Biochemist: The site has a glycine in a helix, with no side chain to cover its backbone. What protein is this?

Structural biologist: A bacterial two-component response regulator, or one domain of it, paired with a 63-residue helical minibinder. All structures and binding effects here are inferred by computation, not observed.

Biochemist: The target sequence is MKKILCVDDEPGILKVVEVVFQLEGFEVHTALSGYEMFEKLQSLTPDIILLDVLMPGMDGFEVCQKLKAEKETEKIPVVMFSVRCDIKDVERATQAGACRHIPKPVGMDNLVQQIKEVLKEMEQES

The starting binder is PSPRETIYYFYRNFGHVPEFRSILENAVELAEIVERDPSYLPDQRYIIRRLRRAMRAAGLKVQ

Predicted starting complex, target first:
Amino acid sequence: MKKILCVDDEPGILKVVEVVFQLEGFEVHTALSGYEMFEKLQSLTPDIILLDVLMPGMDGFEVCQKLKAEKETEKIPVVMFSVRCDIKDVERATQAGACRHIPKPVGMDNLVQQIKEVLKEMEQES
Amino acid sequence: PSPRETIYYFYRNFGHVPEFRSILENAVELAEIVERDPSYLPDQRYIIRRLRRAMRAAGLKVQ
């Protein structure tokens, strides 16, 4: 069973993705902030992180940079899921180490497909 | 019936089934969020379709 950690400061968004990925057979974990995410990572090793950009305090670019700077978390694929999707935002996500940048709103079928594609790519690289 | 009514029907009739309790509780909470902010509305059809399929596959008699 694959573990997904979804990070977003909007509880409604977290509830949507929680239900969607539970239906897809994922073990779903959620965090309302980068700070909560890092707390959970002390005892959880997710297979993939779905990460919002626009969050108070620590934004998603900073969160991703910190994940890639730490040996214990650098190999976890990070997928950005954000309303901020212009070319500069995509470039910032890539520079921070994200492997995908998915715009909000997107169909949940498309979101699920892209998450599964990333996980399949990671299996081929290991 | 509306997506909200359908999700409440699922919860009332199948929310006691341990296999589905967590996801049905979450689906109800989402339906209440969507009631307050309809911008989330499009995702409920996907959720209802998948819930119905999963519950039927588990042998539940779902309308």

How do they meet?

Structural biologist: The binder's second and third helices lie against a helical surface running from the target's Gly12 past Val16, Val19 and Val20 to Leu23, bordered by Lys15, Gln22, Glu24 and Asp109. Each mutant is made from, and compared with, the reference: the best design so far.

Biochemist: What about threonine in place of the binder's Asn26, with lysine in place of Tyr46?

Structural biologist: That mutant is expected to be a much weaker binder. In the reference, Asn26 hydrogen-bonds to the target's Lys15 and Gln22, while Tyr46 rests on its Val20 and Asp109. The mutant has no reliable placement, and either change could be responsible.

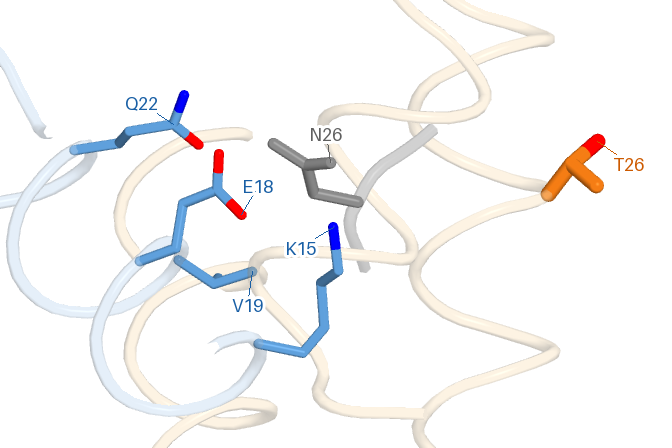
Threonine in place of Asn26, overlaid on the reference pose near Lys15 and Gln22, with the old side chain gray, the new one orange and target residues blue. The close-ups each come from a single predicted structure, whose polar contacts are dashed; the text counts only contacts that most of the models share.

Biochemist: Glycine in place of Ala27, with glutamine in place of Tyr46?

Structural biologist: The pair is predicted to impair binding severely. Ala27 only grazes the target's Val19, but glycine could loosen the second helix, while glutamine removes the ring covering the target's Val20. No dependable complex emerges, and the effects can't be separated.

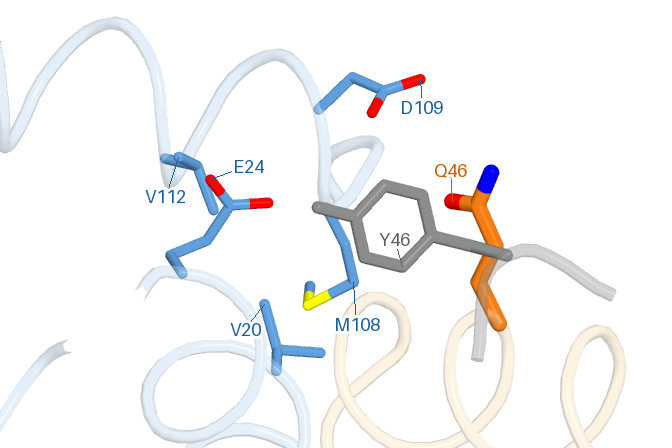
Glutamine in place of Tyr46, overlaid on the reference pose near the target's Val20 and Asp109.

Biochemist: And tyrosine in place of Asn26, alone?

Structural biologist: It is far less likely to bind, by the model. The pose becomes uncertain. A large ring probably can't reproduce the compact amide's hydrogen bonds to the target's Lys15 and Gln22.

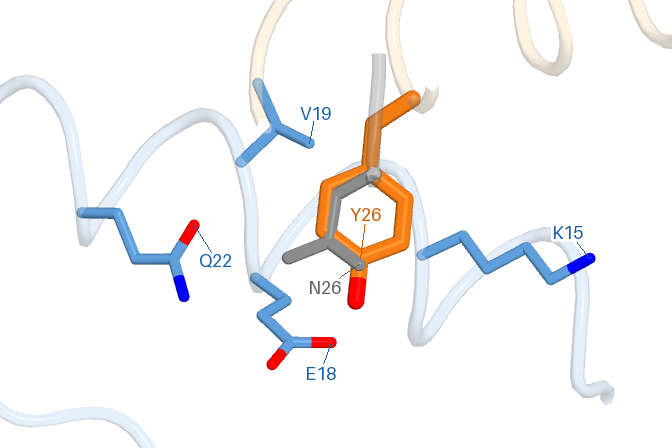
Tyrosine in place of Asn26, near the target's Lys15 and Gln22.

Biochemist: What does arginine in place of Leu30 do?

Structural biologist: It is expected to reduce affinity sharply. Leu30, on the second helix, lies against the target's Lys15 and Val16. Arginine would bring positive charge into that greasy contact, beside a lysine, which may be why no convincing pose remains.

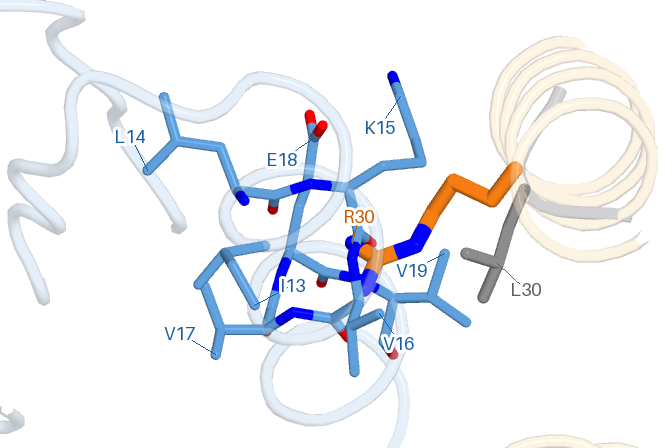
Arginine in place of Leu30, overlaid on the reference pose near the target's Lys15 and Val16.

Biochemist: Proline in place of the same leucine?

Structural biologist: A much weaker binder is expected, with no settled pose. Proline lacks leucine's reach toward the target's Val16, and without a backbone amide hydrogen it probably disrupts the helix too.

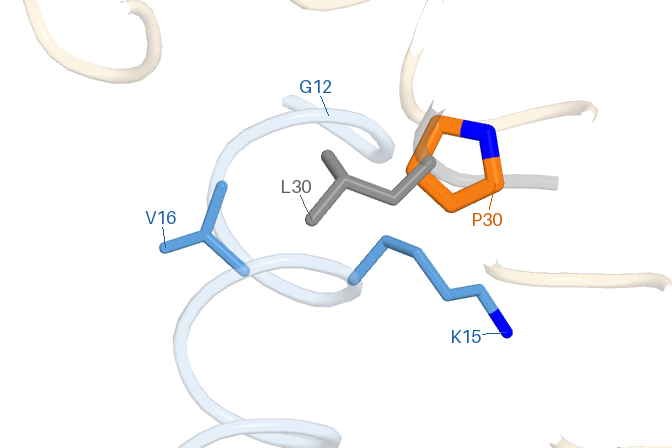
Proline in place of Leu30, overlaid on the reference pose near the target's Gly12, Lys15 and Val16.

Biochemist: On the third helix, phenylalanine in place of Leu51?

Structural biologist: That is predicted to impair binding greatly. Leu51 meets the target's Leu23, whereas the mutant can't be placed with confidence. Phenylalanine is also hydrophobic, so I suspect its larger, flat ring fits poorly.

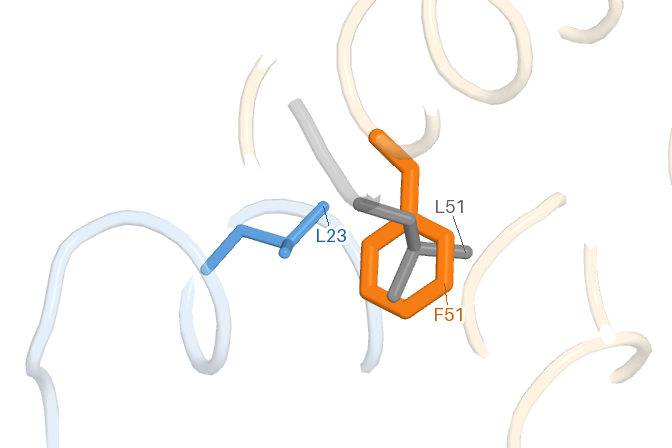
Phenylalanine in place of Leu51, overlaid on the reference pose near the target's Leu23.

Biochemist: How about glutamate in place of Ile33?

Structural biologist: It is expected to reduce affinity. Ile33, on the second helix, covers the target's Gly12 and touches Lys15. Glutamate might seem a partner for that lysine, but the pose is now in doubt. The exposed patch at the glycine probably prefers a nonpolar cover.

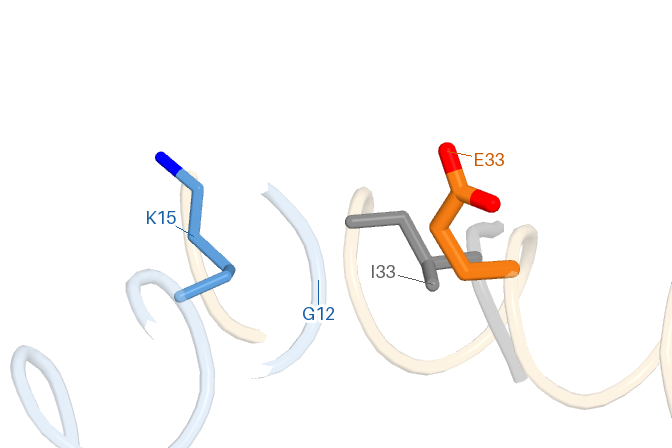
Glutamate in place of Ile33, near the target's Gly12 and Lys15.

Biochemist: Aspartate in place of Leu51?

Structural biologist: By the model, that mutant is much less likely to bind. It has no trustworthy pose. A short, charged side chain is presumably a poor substitute against the target's Leu23, which can't compensate a carboxylate for losing water.

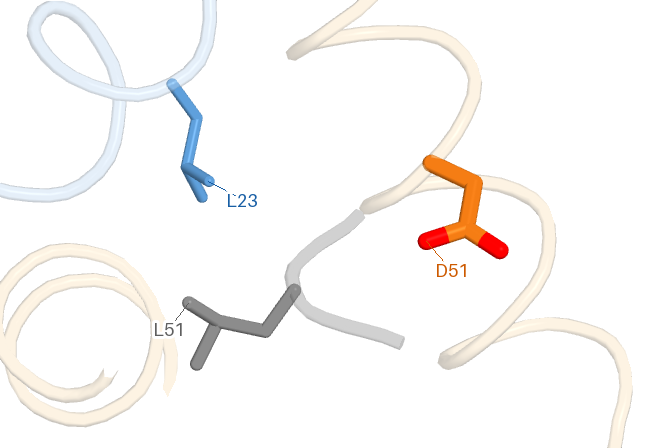
Aspartate in place of Leu51, overlaid on the reference pose near the target's Leu23.

Biochemist: Leucine in place of Pro3, together with glutamate in place of Ala57?

Structural biologist: Together they are predicted to improve binding greatly, and both enter the reference. Neither position, in the first and third helices respectively, touches the target consistently before or after, so contacts don't explain it. The binder's own fold may benefit, but neither change can be credited alone.

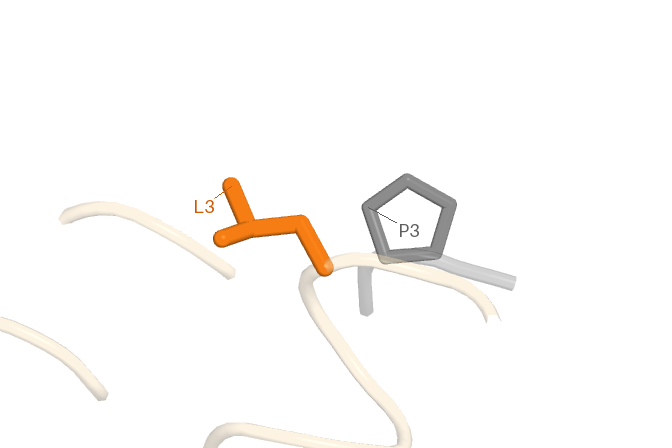
Leucine in place of Pro3, with no target residue close enough to draw.

Biochemist: From there, asparagine in place of Tyr40?

Structural biologist: This is expected to be a weaker binder. Tyr40, on the third helix, lies over the target's Gly12 and Ile13 and hydrogen-bonds to Glu10. Asparagine keeps no steady contact, probably being too short. The binder's Pro42 picks up the target's Val16, but Leu30 loses a contact with Val19.

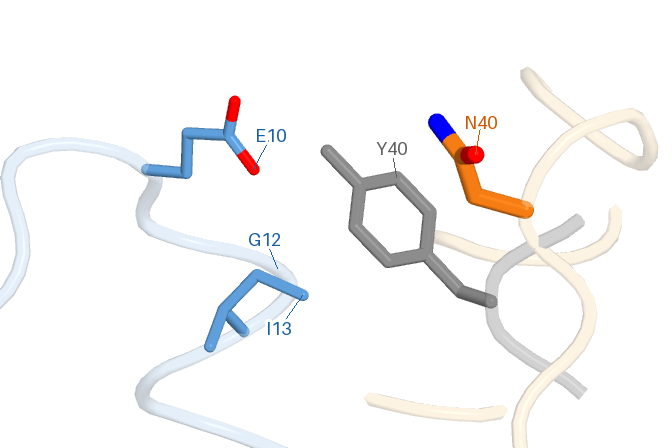
Asparagine in place of Tyr40, near the target's Glu10, Gly12 and Ile13.

Biochemist: Glycine in place of Leu30?

Structural biologist: It is predicted to impair binding heavily. In this reference, Leu30 spans the target's Lys15, Val16 and Val19; with glycine, no clear pose survives. Alongside arginine and proline, this suggests a need for a sizeable nonpolar side chain that suits a helix.

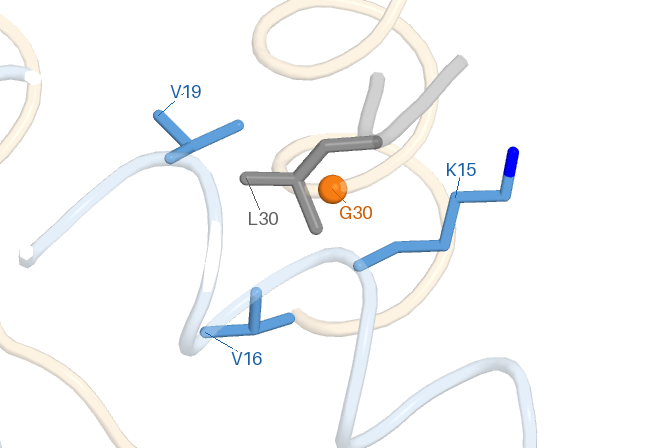
Glycine in place of Leu30, near the target's Lys15, Val16 and Val19.

Biochemist: What about leucine in place of Ile33?

Structural biologist: That is expected to enhance affinity, and it becomes the reference. Leucine stays on the target's Gly12 but leaves Lys15. The binder's Tyr46 gains the target's Val112, Ile47 shifts from Val19 to Val20, and Tyr40 loses its hydrogen bond to Glu10. Leucine branches farther from the backbone, which may suit the helix and seat the binder better.

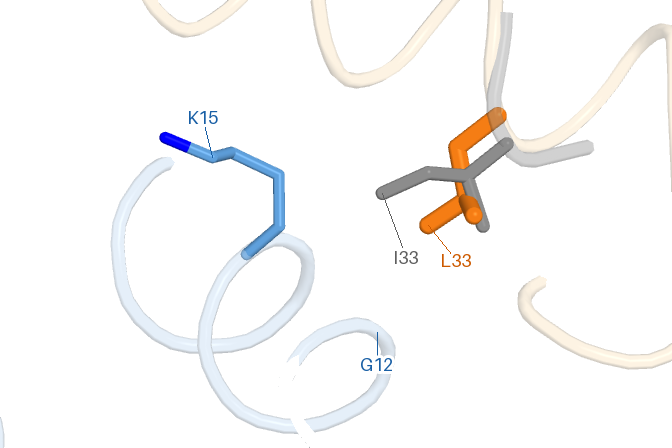
Leucine in place of Ile33, near the target's Gly12 and Lys15.

Biochemist: Tryptophan in place of Tyr40?

Structural biologist: The mutant is far less likely to bind, by the model. Tryptophan keeps the target's Gly12 and Ile13 and adds Val16, but the binder's Leu33 slips from Gly12 to Lys15, Leu30 loses Val19, and Tyr46 trades Val112 for Val20. The bigger ring seems to displace its neighbours, so tyrosine may be about the size this spot accepts.

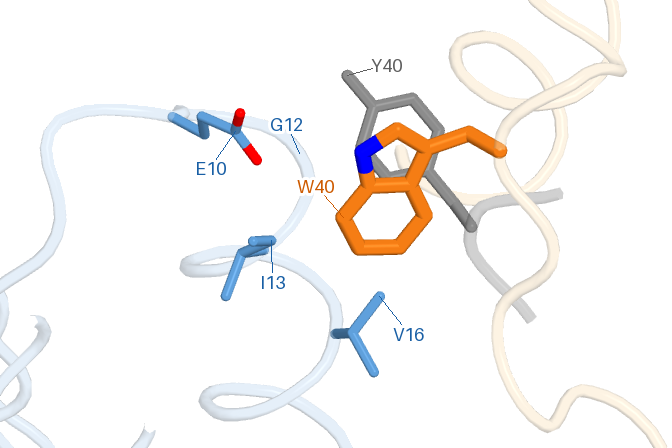
Tryptophan in place of Tyr40, near the target's Gly12, Ile13 and Val16.

Biochemist: Arginine in place of Leu51?

Structural biologist: A large reduction in affinity is expected, and the placement is unresolved. Leucine's contact with the target's Leu23 apparently depends on both shape and nonpolar character, since neither charge nor an aromatic ring substitutes for it.

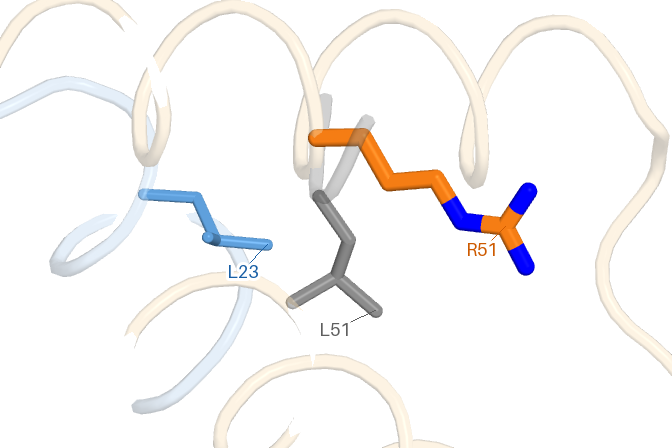
Arginine in place of Leu51, overlaid on the reference pose near the target's Leu23.

Biochemist: And isoleucine in place of Gln44?

Structural biologist: It is expected to be a much stronger binder and takes over as the reference. Neither residue at this third-helix position holds a contact with the target, so the effect is probably indirect. The binder's Asn26 gains packing against the target's Lys15, Leu33 reaches Pro11, and Tyr40 hydrogen-bonds to the backbone of Ile13. Meanwhile, Leu30 loses Val19, and Tyr46 loses Val112 and a hydrogen bond to Glu24.

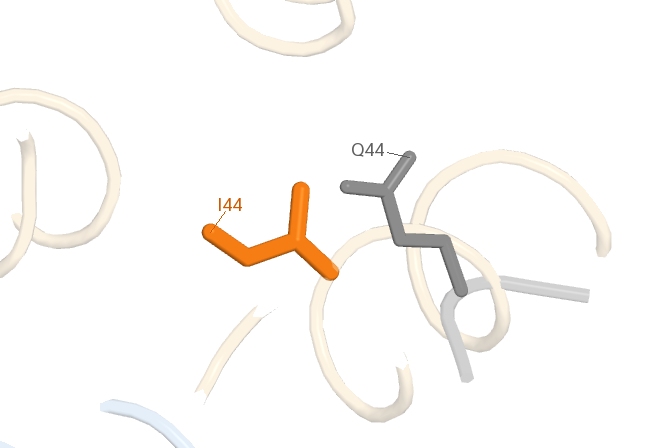
Isoleucine in place of Gln44, with no target residue near enough to show.

Biochemist: Isoleucine in place of Thr6, plus tyrosine in place of Asp43?

Structural biologist: The combination is predicted to impair binding badly. Position 6, in the first helix, has no lasting target contact either way. Tyr43 keeps aspartate's contact with the target's Val16 and adds Met108, but the binder's Leu33 loses Pro11, Ile47 loses Val16, and Tyr40's bond to the Ile13 backbone disappears. Crowding by the ring is plausible, though the other change could contribute.

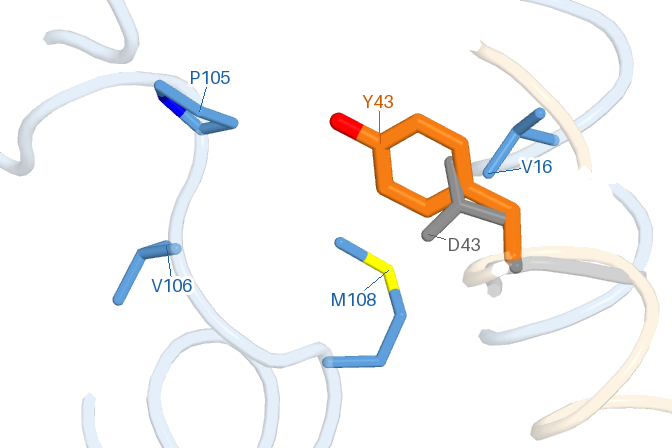
Tyrosine in place of Asp43, near the target's Val16 and Met108.

Biochemist: Aspartate in place of Arg50?

Structural biologist: That is expected to reduce affinity greatly. Arg50, on the third helix, lies along the target's Leu23 and forms a salt bridge with Glu24. Aspartate does neither and puts negative charge near that glutamate, so repulsion is a likely cause. The binder's Leu33 and Ile47 also lose the target's Pro11 and Val16, respectively.

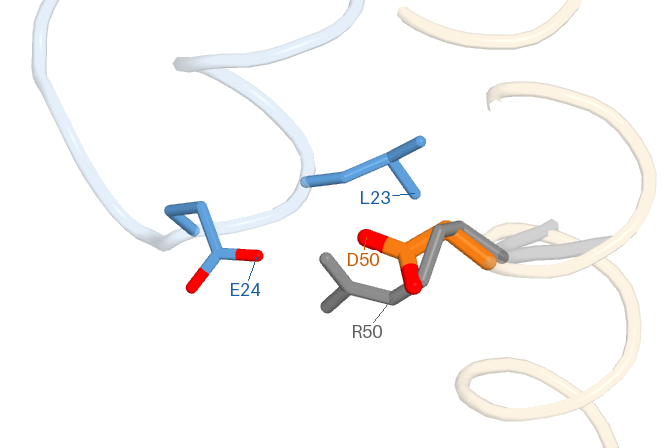
Aspartate in place of Arg50, near the target's Leu23 and Glu24.

Biochemist: Valine in place of Leu33?

Structural biologist: By the model, it is less likely to bind. Leucine covers the target's Pro11 and Gly12, while valine only brushes Gly12. Because glycine offers no side chain, the binder presumably has to supply the reach.

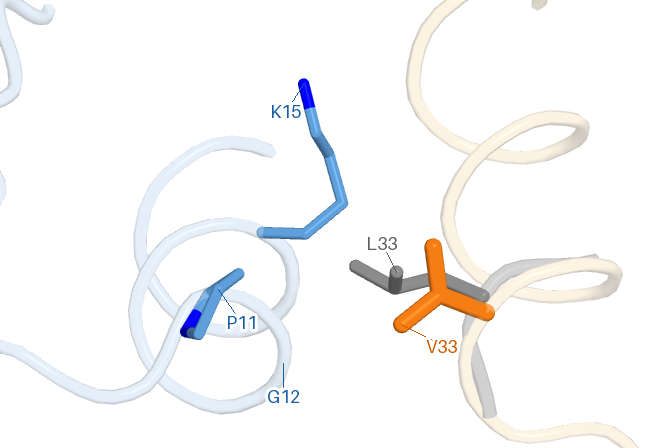
Valine in place of Leu33, near the target's Pro11 and Gly12.

Biochemist: Tryptophan in place of Tyr46?

Structural biologist: Predicted binding is essentially unchanged, so the reference stands. Both rings rest on the target's Val20, Met108 and Asp109, and tryptophan adds a hydrogen bond to Asp109. The binder's Arg50 gains a salt bridge to Asp109 but leaves Leu23, and Ile47 loses Val16. Gains and losses may cancel.

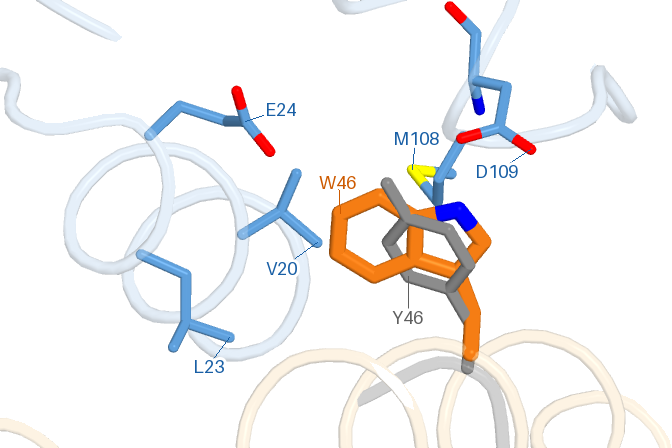
Tryptophan in place of Tyr46, near the target's Val20, Met108 and Asp109.

Biochemist: Which design comes out best overall?

Structural biologist: The one carrying Leu3, Leu33, Ile44 and Glu57. It has a confidently modelled interface and is expected to be a much stronger binder than the start.

Its sequence is PSLRETIYYFYRNFGHVPEFRSILENAVELAELVERDPSYLPDIRYIIRRLRRAMREAGLKVQ

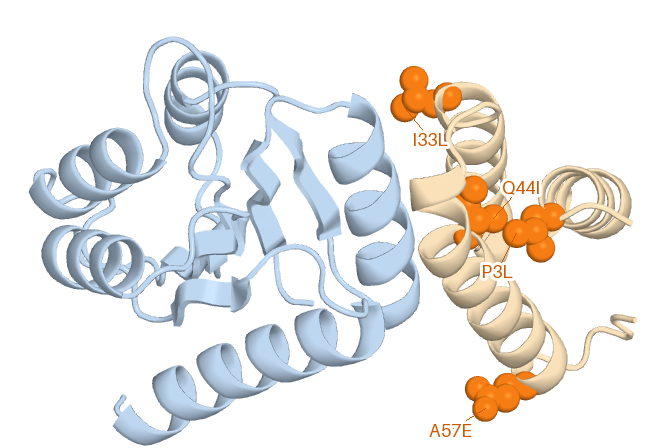
The final complex, with the target pale blue, the binder pale orange and side chains that differ from the start as orange spheres.

Biochemist: So what does this target want from a binder?

Structural biologist: The predictions favor a closely fitted nonpolar strip: the binder's Leu33 over the target's Pro11 and Gly12, Tyr40 over Gly12 and Ile13, Leu30 against Lys15 and Val16, and Leu51 against Leu23. Ile23 and Ile47 complete it, though neither is varied. Position 46 takes tyrosine or tryptophan over the target's Val20 and Met108.

Around that strip, they favor matched polar partners: the binder's Asn26 for the target's Lys15 and Gln22, and Arg50 for Glu24, with the unvaried Glu29 also pairing with Lys15. Away from the interface, they favor Ile44 and the Leu3 and Glu57 pair.

They argue against charge at binder positions 30, 33 and 51, negative charge at 50, glycine or proline at 30, shorter side chains at 33 and 40, and added bulk at 26, 40 and 51.